Side-chain replacements in a nanobody against ribonuclease P protein component

The target is a bacterial ribonuclease P protein component: MLQKRYRLPPRLFNYIYDKGKKFRNEYGMLIATSYSSDITPKFGFVVSKKIGDAPDRHRMTRLLRVIVHESIEEFDLKDNGYIYEYIAFRFCDDYHELKKSFQKLLKKSIEYEKSNTLDN

The starting nanobody, numbered sequentially rather than by an antibody scheme: QVQLQESGGGLVQAGGSLRLSCAASGISIEYAALAWYRQTPGKQRERIAIINVLSGPKYVDSVKGRFTISRDDAKNTMYLQMNSLIPEDTAVYYCNLLGHIGTKLRKFWGRGTQVTVSS

The two are predicted to dock like this:
Amino acid sequence: MLQKRYRLPPRLFNYIYDKGKKFRNEYGMLIATSYSSDITPKFGFVVSKKIGDAPDRHRMTRLLRVIVHESIEEFDLKDNGYIYEYIAFRFCDDYHELKKSFQKLLKKSIEYEKSNTLDN
Amino acid sequence: QVQLQESGGGLVQAGGSLRLSCAASGISIEYAALAWYRQTPGKQRERIAIINVLSGPKYVDSVKGRFTISRDDAKNTMYLQMNSLIPEDTAVYYCNLLGHIGTKLRKFWGRGTQVTVSS
């Protein structure tokens, strides 16, 4: 379960979409941007009605929250100061497939973030 | 062109209060991370307060309970209310904004304003 301190508030979803770098595959798109060194990372999920009915969407969102919780530890993200939005393109309820797909995008975003913060 | 302009500094007696303002132009503060720093001669700048849209204000221990950072998005301005001032608060105070220009996160500084607290 993804703890509340890692959840992206809804008012930032459009901001990330506009300002963040987009990484996509056939399952979805991860949008990421640096925000502040003083935050825990925030993750938000968009699993729209195009993905499936309400039970399926809720199940997929729950899987994504588990995957993110695990990914924060596995990739040592607790202090990275990033905010993320994940937009699902298709339904997936296979934990292993969804985790593999999500983490490929996350790895690309981590490689990009090395050059994304500037000092004056 | 992004600019930050501090105001409200000056000389004040110990125990007194000052309110610093930082007006931003060329960038909206709405989604920015905003901070106040201070610097005494011979020392590095110290961040004393920060506020952003994701969390409430945070302070270093030396100012906690005496200083309050705030923001007014409609005026595109942030503030530092400084109460119960002591001579150790004497410093140049800088506002700092971390915000996006396009897709790139950028850091901006004001020119600084002197605060002097007499005993």
């Amino acid at each position: 379960m993804l703890q509340k301190r890692y959840r992206l508030p809804p008012r930032l979803f459009n901001y990330i979409y506009d300002k963040g770098k987009k990484f996509r595959n056939e399952y979805g798109m991860l949008i990421a941007t640096s925000y502040s060194s003083d935050i825990t990372p925030k993750f938000g999920f968009v699993v729209s009605k195009k993905i499936g009915d309400a039970p399926d969407r809720h199940r997929m969102t729950r899987l994504l929250r588990v995957i993110v919780h695990e990914s924060i530890e596995e990739f040592d993200l607790k202090d990275n100061g990033y905010i993320y939005e994940y937009i699902a393109f298709r339904f997936c309820d296979d934990y292993h497939e969804l985790k593999k797909s999500f983490q490929k995008l996350l790895k690309k975003s981590i490689e990009y973030e090395k050059s994304n913060t500037l000092d004056n | 062109q992004v600019q930050l302009q501090e105001s409200g500094g000056g000389l004040v007696q110990a125990g007194g209060s000052l309110r610093l303002s930082c007006a931003a132009s060329g960038i909206s503060i709405e989604y920015a991370a905003l901070a106040w720093y201070r610097q005494t001669p011979g020392k590095q700048r110290e961040r004393i307060a920060i506020i952003n849209v994701l969390s409430g204000p945070k302070y270093v221990d030396s100012v906690k309970g005496r200083f309050t950072i705030s923001r007014d998005d409609a005026k595109n301005t942030m503030y530092l209310q400084m109460n119960s001032l002591i001579p150790e608060d004497t410093a140049v105070y800088y506002c700092n904004l971390l915000g996006h220009i396009g897709t790139k996160l950028r850091k901006f500084w004001g020119r600084g304003t002197q605060v002097t607290v007499s005993s």

All structures and effects described here are computed predictions, assessed at the binding interface, and none has been measured.

Mutant 1. When it comes to Thr103Asn, in the nanobody's CDR3, predicted binding stays about where it was. Threonine rests against the target's Lys19, while asparagine only brushes Lys19 and Lys21. One small polar side chain seems to serve about as well as the other, and the starting sequence remains the working design.

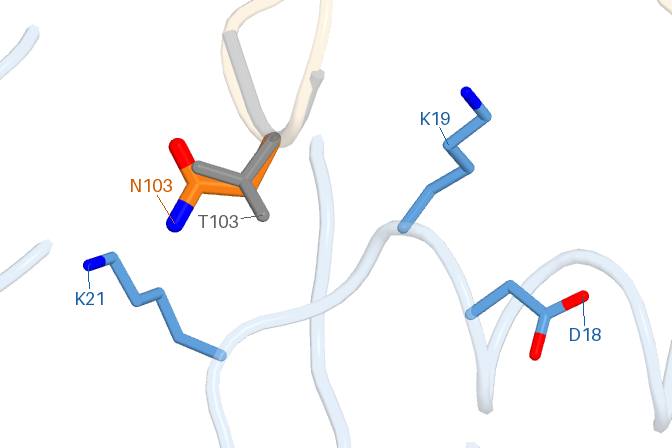
Thr103Asn near the target's Asp18, Lys19 and Lys21, with the old side chain gray, the new one orange and target residues blue. Throughout, dashed lines are the polar contacts of just the one model drawn; the text goes by what most predictions agree on, which may be fewer bonds.

Mutant 2. With Lys104Arg, one step along CDR3, modelled binding comes out about equal to the working design. Neither side chain keeps a steady contact with the target, and the positive charge is preserved, so there is probably little to gain or lose. Lys104 stays.

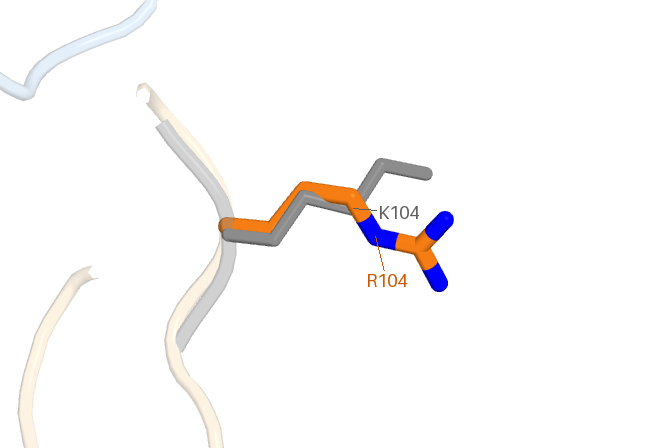
Lys104Arg, with no target residue close enough to be drawn.

Mutant 3. Here is the call for Lys58Asp in CDR2 with Leu98Phe and Gly102Arg in CDR3: predicted binding is sharply down. The nanobody can no longer be placed reliably on the target. Lys58 had hydrogen-bonded to the backbone of the target's Asp38, and an aspartate there would bring like charges together. The other replacements add bulk where the nanobody had only grazed the target, at Tyr35 and Ser36 for position 98 and at Lys19 for position 102. Any of them could be responsible, and none is kept.

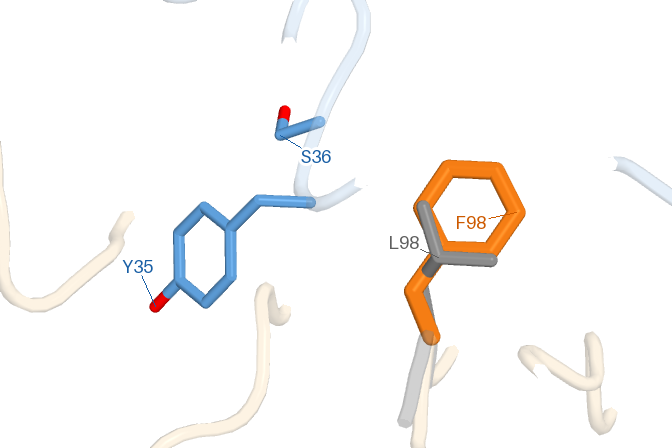
Leu98Phe, laid onto the earlier design's pose, beside the target's Tyr35 and Ser36.

Mutant 4. As for Leu98Val, Thr103Asp and Arg106Tyr, all in CDR3, binding is predicted to get much worse, and the modelled complex is uncertain. Of the original residues, only Thr103 makes a firm contact, with the target's Lys19. An aspartate might pair with that lysine, but the target's Asp18 is close enough that repulsion is also possible. Leu98 touches lightly and Arg106 has no steady partner, so the old contacts do not single out a cause. The set is dropped.

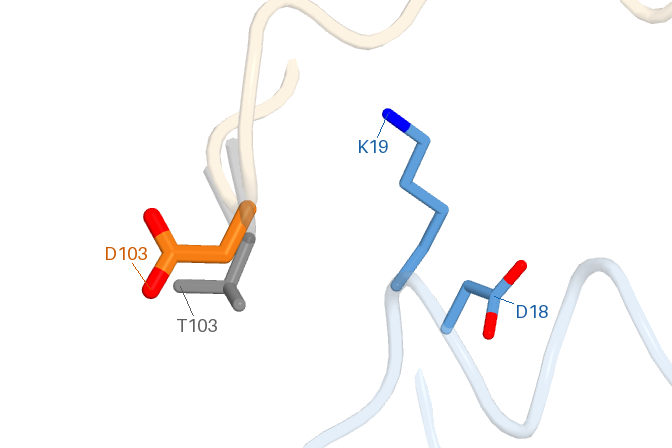
Thr103Asp next to the target's Asp18 and Lys19.

Mutant 5. With Val53Gly in CDR2, predicted binding comes out weaker than for the working design. Valine lies against the target's helical Arg11 and Leu12, and makes a backbone hydrogen bond to Arg11. With glycine, no dependable binding arrangement emerges. Removing the side chain probably costs hydrophobic contact and loosens the loop, so Val53 is retained.

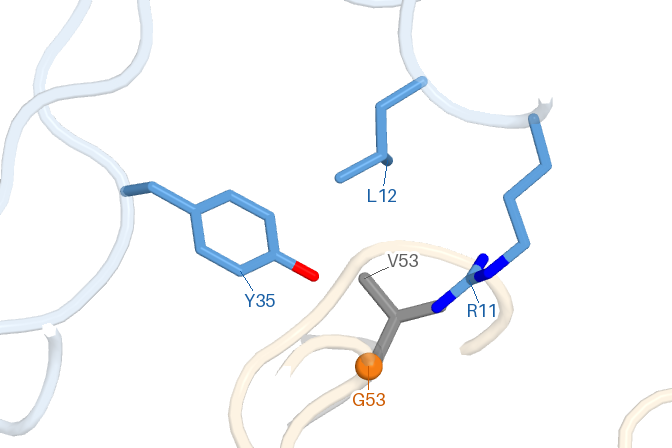
Val53Gly beside the target's Arg11, Leu12 and Tyr35.

Mutant 6. The call for Val53Ile, Leu98Ala and Thr103Asn together is that computed binding is up. Isoleucine, one carbon larger than valine, still covers the target's Arg11 and Leu12 and also reaches Tyr35, with a backbone hydrogen bond to Tyr35 in place of the one to Arg11. Ala98 gives up leucine's faint contacts, and Asn103 skims the target's Asp18, Lys19, Gly20 and Thr33. Fuller packing at 53 is a plausible explanation, especially as Thr103Asn alone was neutral, but the credit cannot be assigned. All three go into the new working design.

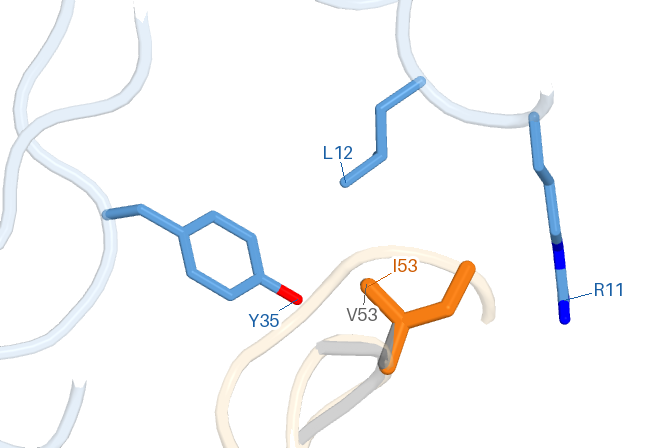
Val53Ile among the target's Arg11, Leu12 and Tyr35.

Mutant 7. When it comes to Tyr31Asn in CDR1, Ile50Pro in CDR2 and Asn103Phe in CDR3, predicted binding gets far worse, with no trustworthy model of the complex. Tyr31 had covered the target's Leu12 and Tyr15 and made a backbone hydrogen bond to Tyr35, and asparagine cannot match its aromatic surface. Proline may distort the backbone where Ile50 meets the target's Asp38, while phenylalanine brings a large ring into a mostly polar spot. These effects cannot be separated, and all three are discarded.

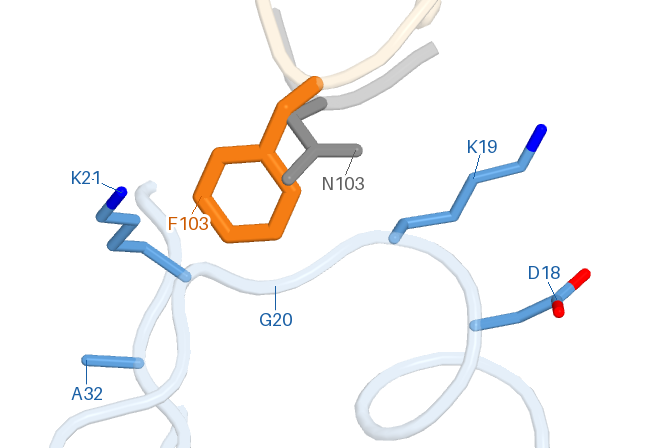
Asn103Phe, superimposed on the earlier design's pose, near the target's Asp18, Lys19, Gly20, Lys21 and Ala32.

Mutant 8. With His100Leu in CDR3, expected binding comes out much weaker than for the working design. Histidine hydrogen-bonds to the target's Tyr15, Thr33 and the Ser34 backbone while lying against Tyr15 and Lys19, thereby bridging a helix and a strand. Leucine is of similar size, but its side chain cannot form hydrogen bonds, and the nanobody's placement becomes uncertain. Filling the space is apparently not enough, so His100 stays.

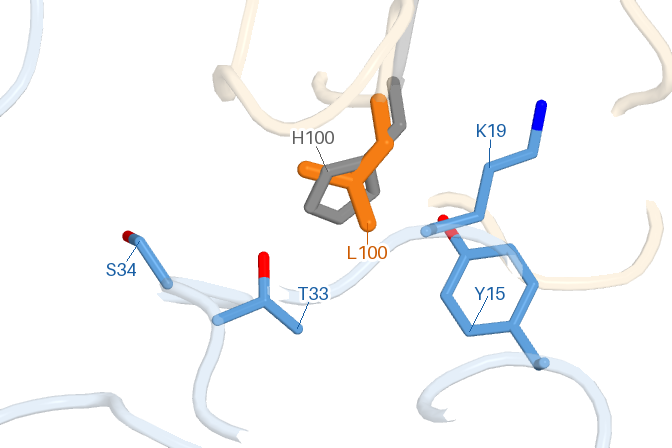
His100Leu surrounded by the target's Tyr15, Lys19, Thr33 and Ser34.

Mutant 9. Here is the call for Tyr31Lys and Ala32Val in CDR1 with Leu54Glu in CDR2: predicted binding is steeply down, and no convincing complex forms. Leu54 normally nestles among the target's Pro9, Leu12, Tyr35, Ile39 and Lys42. Burying a carboxylate in that largely hydrophobic pocket is likely to be costly, even with a lysine nearby. The mutant also loses the Tyr31 ring and enlarges Ala32, which just grazes the target's Tyr35, so the glutamate is only one suspect. Nothing is carried forward.

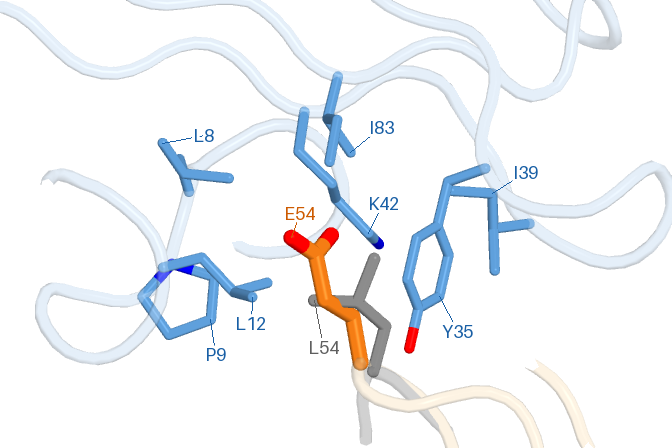
Leu54Glu, laid onto the earlier design's pose, among the target's Leu8, Pro9, Leu12, Tyr35, Ile39, Lys42 and Ile83.

Mutant 10. As for Lys104Arg, now made in the updated working design, modelled binding stays about level. Lysine here brushes the target's Asn116, and arginine brushes both Asn116 and Asp119. The opposite charges of Arg104 and Asp119 produce no steady salt bridge, which fits a peripheral position. Lys104 is left in place.

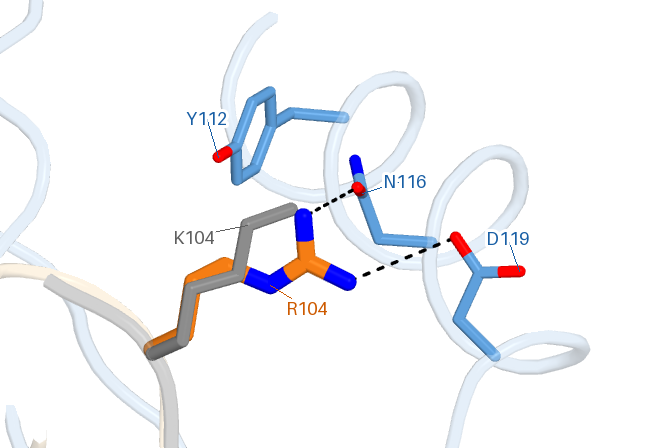
Lys104Arg near the target's Tyr112, Asn116 and Asp119.

Mutant 11. With Ala33Ser in CDR1, predicted binding comes out stronger than for the working design. Both residues make only light contact with the target's Tyr35 and Ser36, so the contacts do not explain the gain. A small hydroxyl may suit the polar surroundings of that target loop, though no new hydrogen bond to the target appears. Ser33 joins the working design.

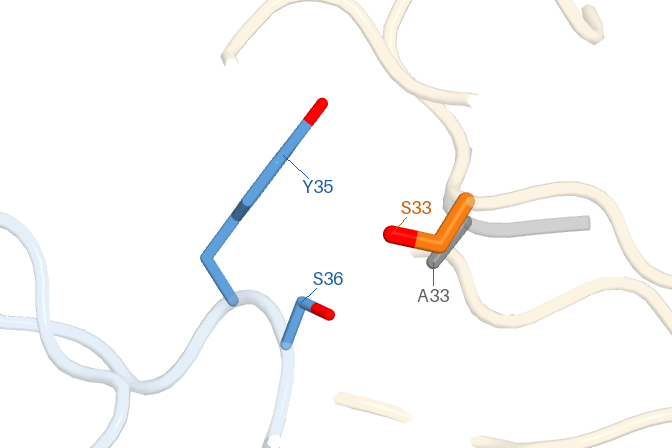
Ala33Ser beside the target's Tyr35 and Ser36.

Mutant 12. The call for Ile53Arg in CDR2 is that computed binding is far down. Isoleucine sits against the target's Arg11 and Leu12, whereas the arginine mutant has no reliable position on the target. A long, positive side chain probably fits poorly against leucine and may be repelled by Arg11. Taken with the glycine result, this suggests that position 53 needs a compact hydrophobic group. Ile53 stays.

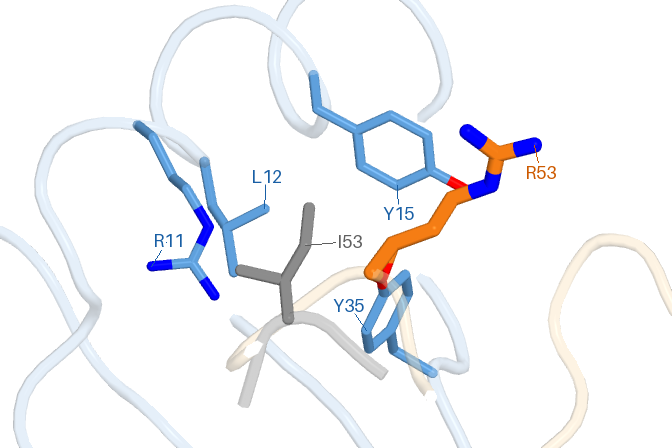
Ile53Arg near the target's Arg11, Leu12, Tyr15 and Tyr35.

Mutant 13. When it comes to Ile53Tyr and Leu54Gln in CDR2 with His100Tyr in CDR3, binding is predicted to get much worse, leaving the arrangement of the complex in doubt. Tyrosine may be too bulky for the isoleucine's place against the target's Arg11 and Leu12. Glutamine puts a polar amide into the pocket that leucine fills, and Tyr100 is unlikely to reproduce histidine's hydrogen-bond geometry. With all of these central positions altered at once, the blame cannot be divided, and the working design is unchanged.

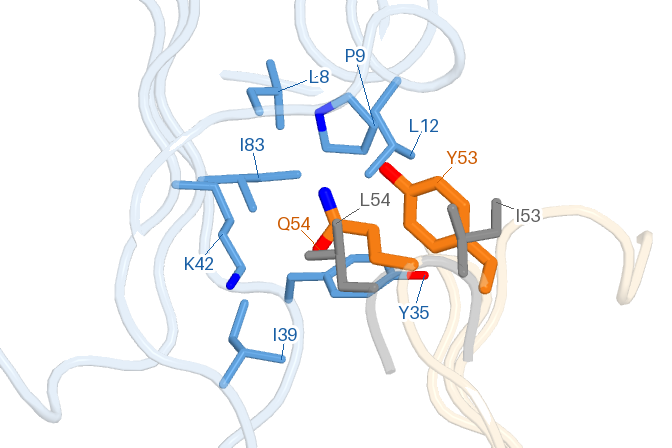
Leu54Gln and Ile53Tyr, overlaid on the earlier design's pose, with the target's Leu8, Pro9, Leu12, Tyr35, Ile39, Lys42 and Ile83.

Mutant 14. With Ser33Phe in CDR1, modelled binding comes out far weaker than for the working design. Serine only skims the target's Tyr35 and Ser36, while phenylalanine presses against Ser36 and Asp38. Closer contact need not be favorable: the ring may crowd this loop and shield polar groups from water without offering them hydrogen bonds. Ser33 is retained.

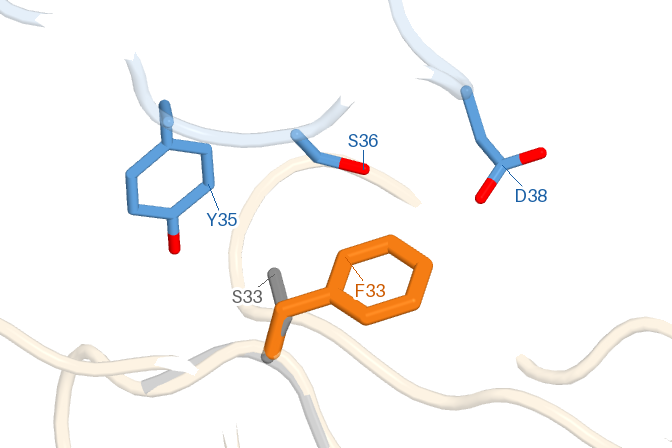
Ser33Phe next to the target's Tyr35, Ser36 and Asp38.

Mutant 15. Here is the call for Leu105Ala in CDR3: predicted binding is sharply down. Leucine lies against the target's Ser34 and Tyr35, but alanine leaves both and touches the target's Leu118 instead. The nanobody's His100 also loses its hydrogen bond to the Ser34 backbone. Elsewhere, its Ser33 gains a hydrogen bond to the target's Ser36 and its Arg47 gains packing against Asp38, without making up the loss. Leu105 seems to supply packing of its own and to help position His100, so it stays.

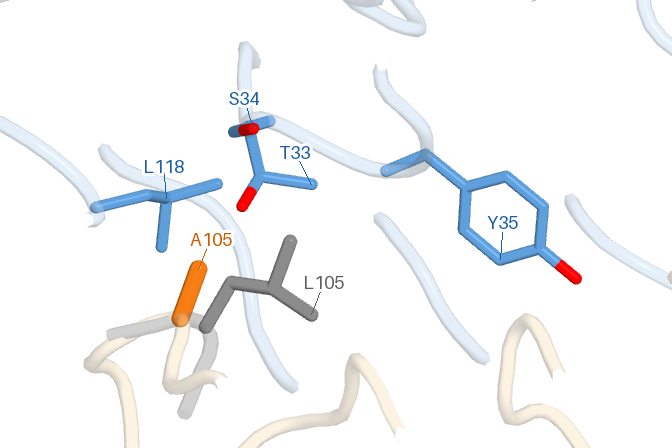
Leu105Ala with the target's Thr33, Ser34, Tyr35 and Leu118.

Mutant 16. As for Ser33Leu in CDR1, expected binding gets much worse. Leucine leans on the target's Ser36, replacing serine's light touch on Tyr35 and Ser36. Since phenylalanine fares similarly and alanine is tolerated, the likely problem is hydrophobic bulk, whether aromatic or aliphatic, in a spot with little room. The working design keeps Ser33.

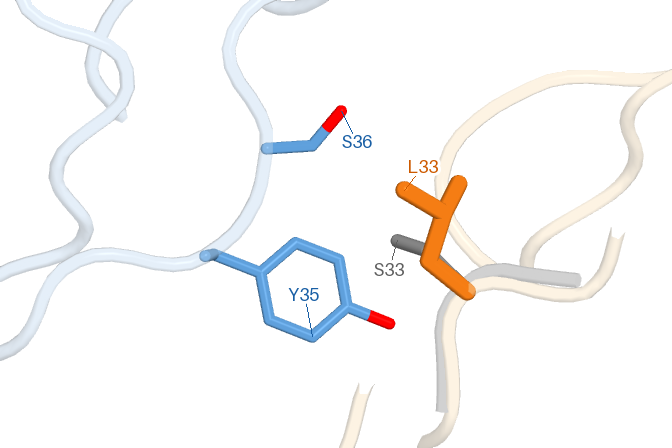
Ser33Leu beside the target's Tyr35 and Ser36.

Mutant 17. With Gly102Tyr in CDR3, predicted binding comes out weaker than for the working design. Glycine grazes the target's Lys19, and tyrosine finds no lasting partner at all. That small change in contact hardly explains the result. Glycine may allow a backbone turn that larger residues resist, and it is kept.

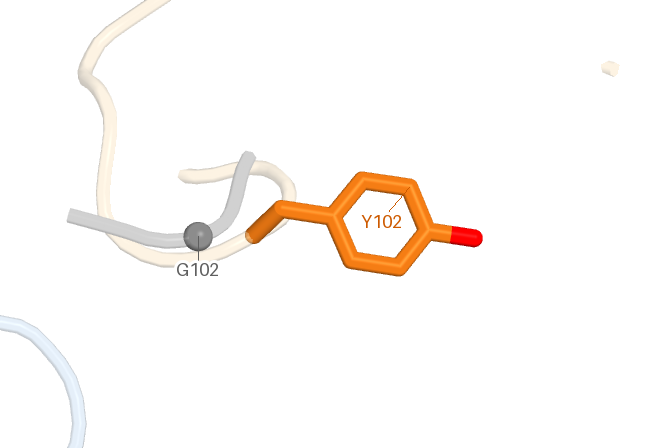
Gly102Tyr, with no target residue near enough to be shown.

Mutant 18. The call for Ile50Phe in CDR2 is that computed binding is up. Both side chains rest against the target's Asp38, and the new interactions appear elsewhere. The nanobody's Lys58 gains a salt bridge with Asp38, and its Asn103 gains a hydrogen bond to the backbone of the target's Gly20. The broader ring may steady Asp38 and subtly adjust how the nanobody sits. Phe50 enters the working design.

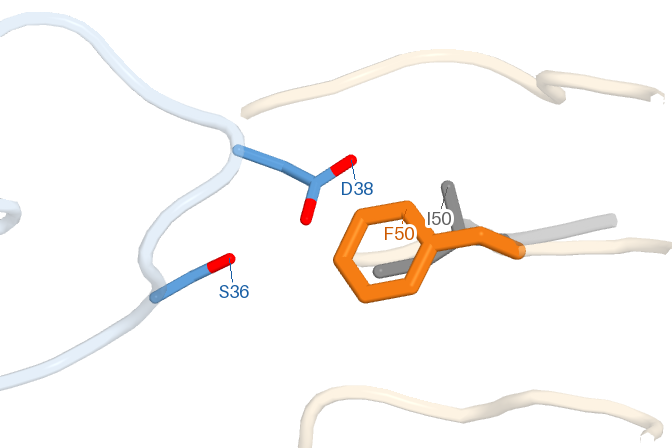
Ile50Phe near the target's Ser36 and Asp38.

The best design overall carries Ala33Ser, Ile50Phe, Val53Ile, Leu98Ala and Thr103Asn. It is predicted to bind much better than the starting nanobody, and its interface is modelled with confidence.

Its sequence is: QVQLQESGGGLVQAGGSLRLSCAASGISIEYASLAWYRQTPGKQRERIAFINILSGPKYVDSVKGRFTISRDDAKNTMYLQMNSLIPEDTAVYYCNLAGHIGNKLRKFWGRGTQVTVSS

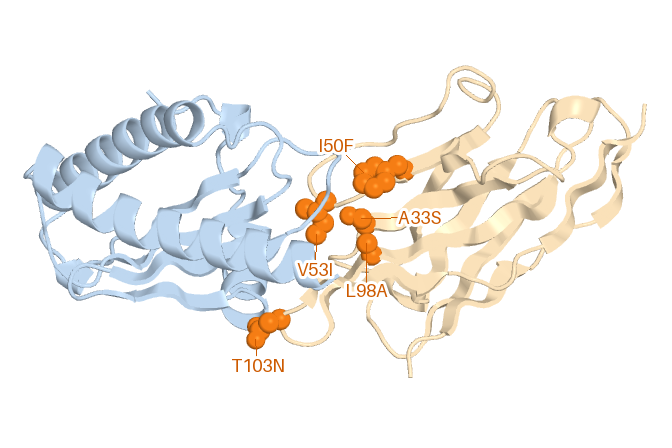
The whole final complex, with the target pale blue, the nanobody pale orange and side chains that differ from the start shown as orange spheres.

For this target, the predictions favor hydrophobic cover around its Leu12 and Tyr35. The nanobody provides this with a compact, branched side chain at 53 and a leucine at 105, both supported by individual replacements. Leu54 fills the neighboring pocket and Tyr31 covers the target's Leu12 and Tyr15, although these two were only ever changed alongside other residues. Asn52, never varied, also lies against the target's Tyr35.

The modelled interface also favors well-placed polar partners. His100 is best kept for its hydrogen bonds to the target's Tyr15, Thr33 and Ser34. The target's Asp38 forms salt bridges with the nanobody's framework Arg47 and CDR2 Lys58, with an aromatic residue at 50 alongside. Asn103 ends up hydrogen-bonded to the backbone of the target's Lys19 and Gly20, though it made little difference when introduced alone.

Finally, the predictions favor a small residue at nanobody position 33, with serine the best of those tried, and glycine over tyrosine at 102, while lysine and arginine serve about equally at 104. They argue against large hydrophobic groups at 33, glycine or arginine at 53, a nonpolar substitute for His100, and trimming Leu105 to alanine.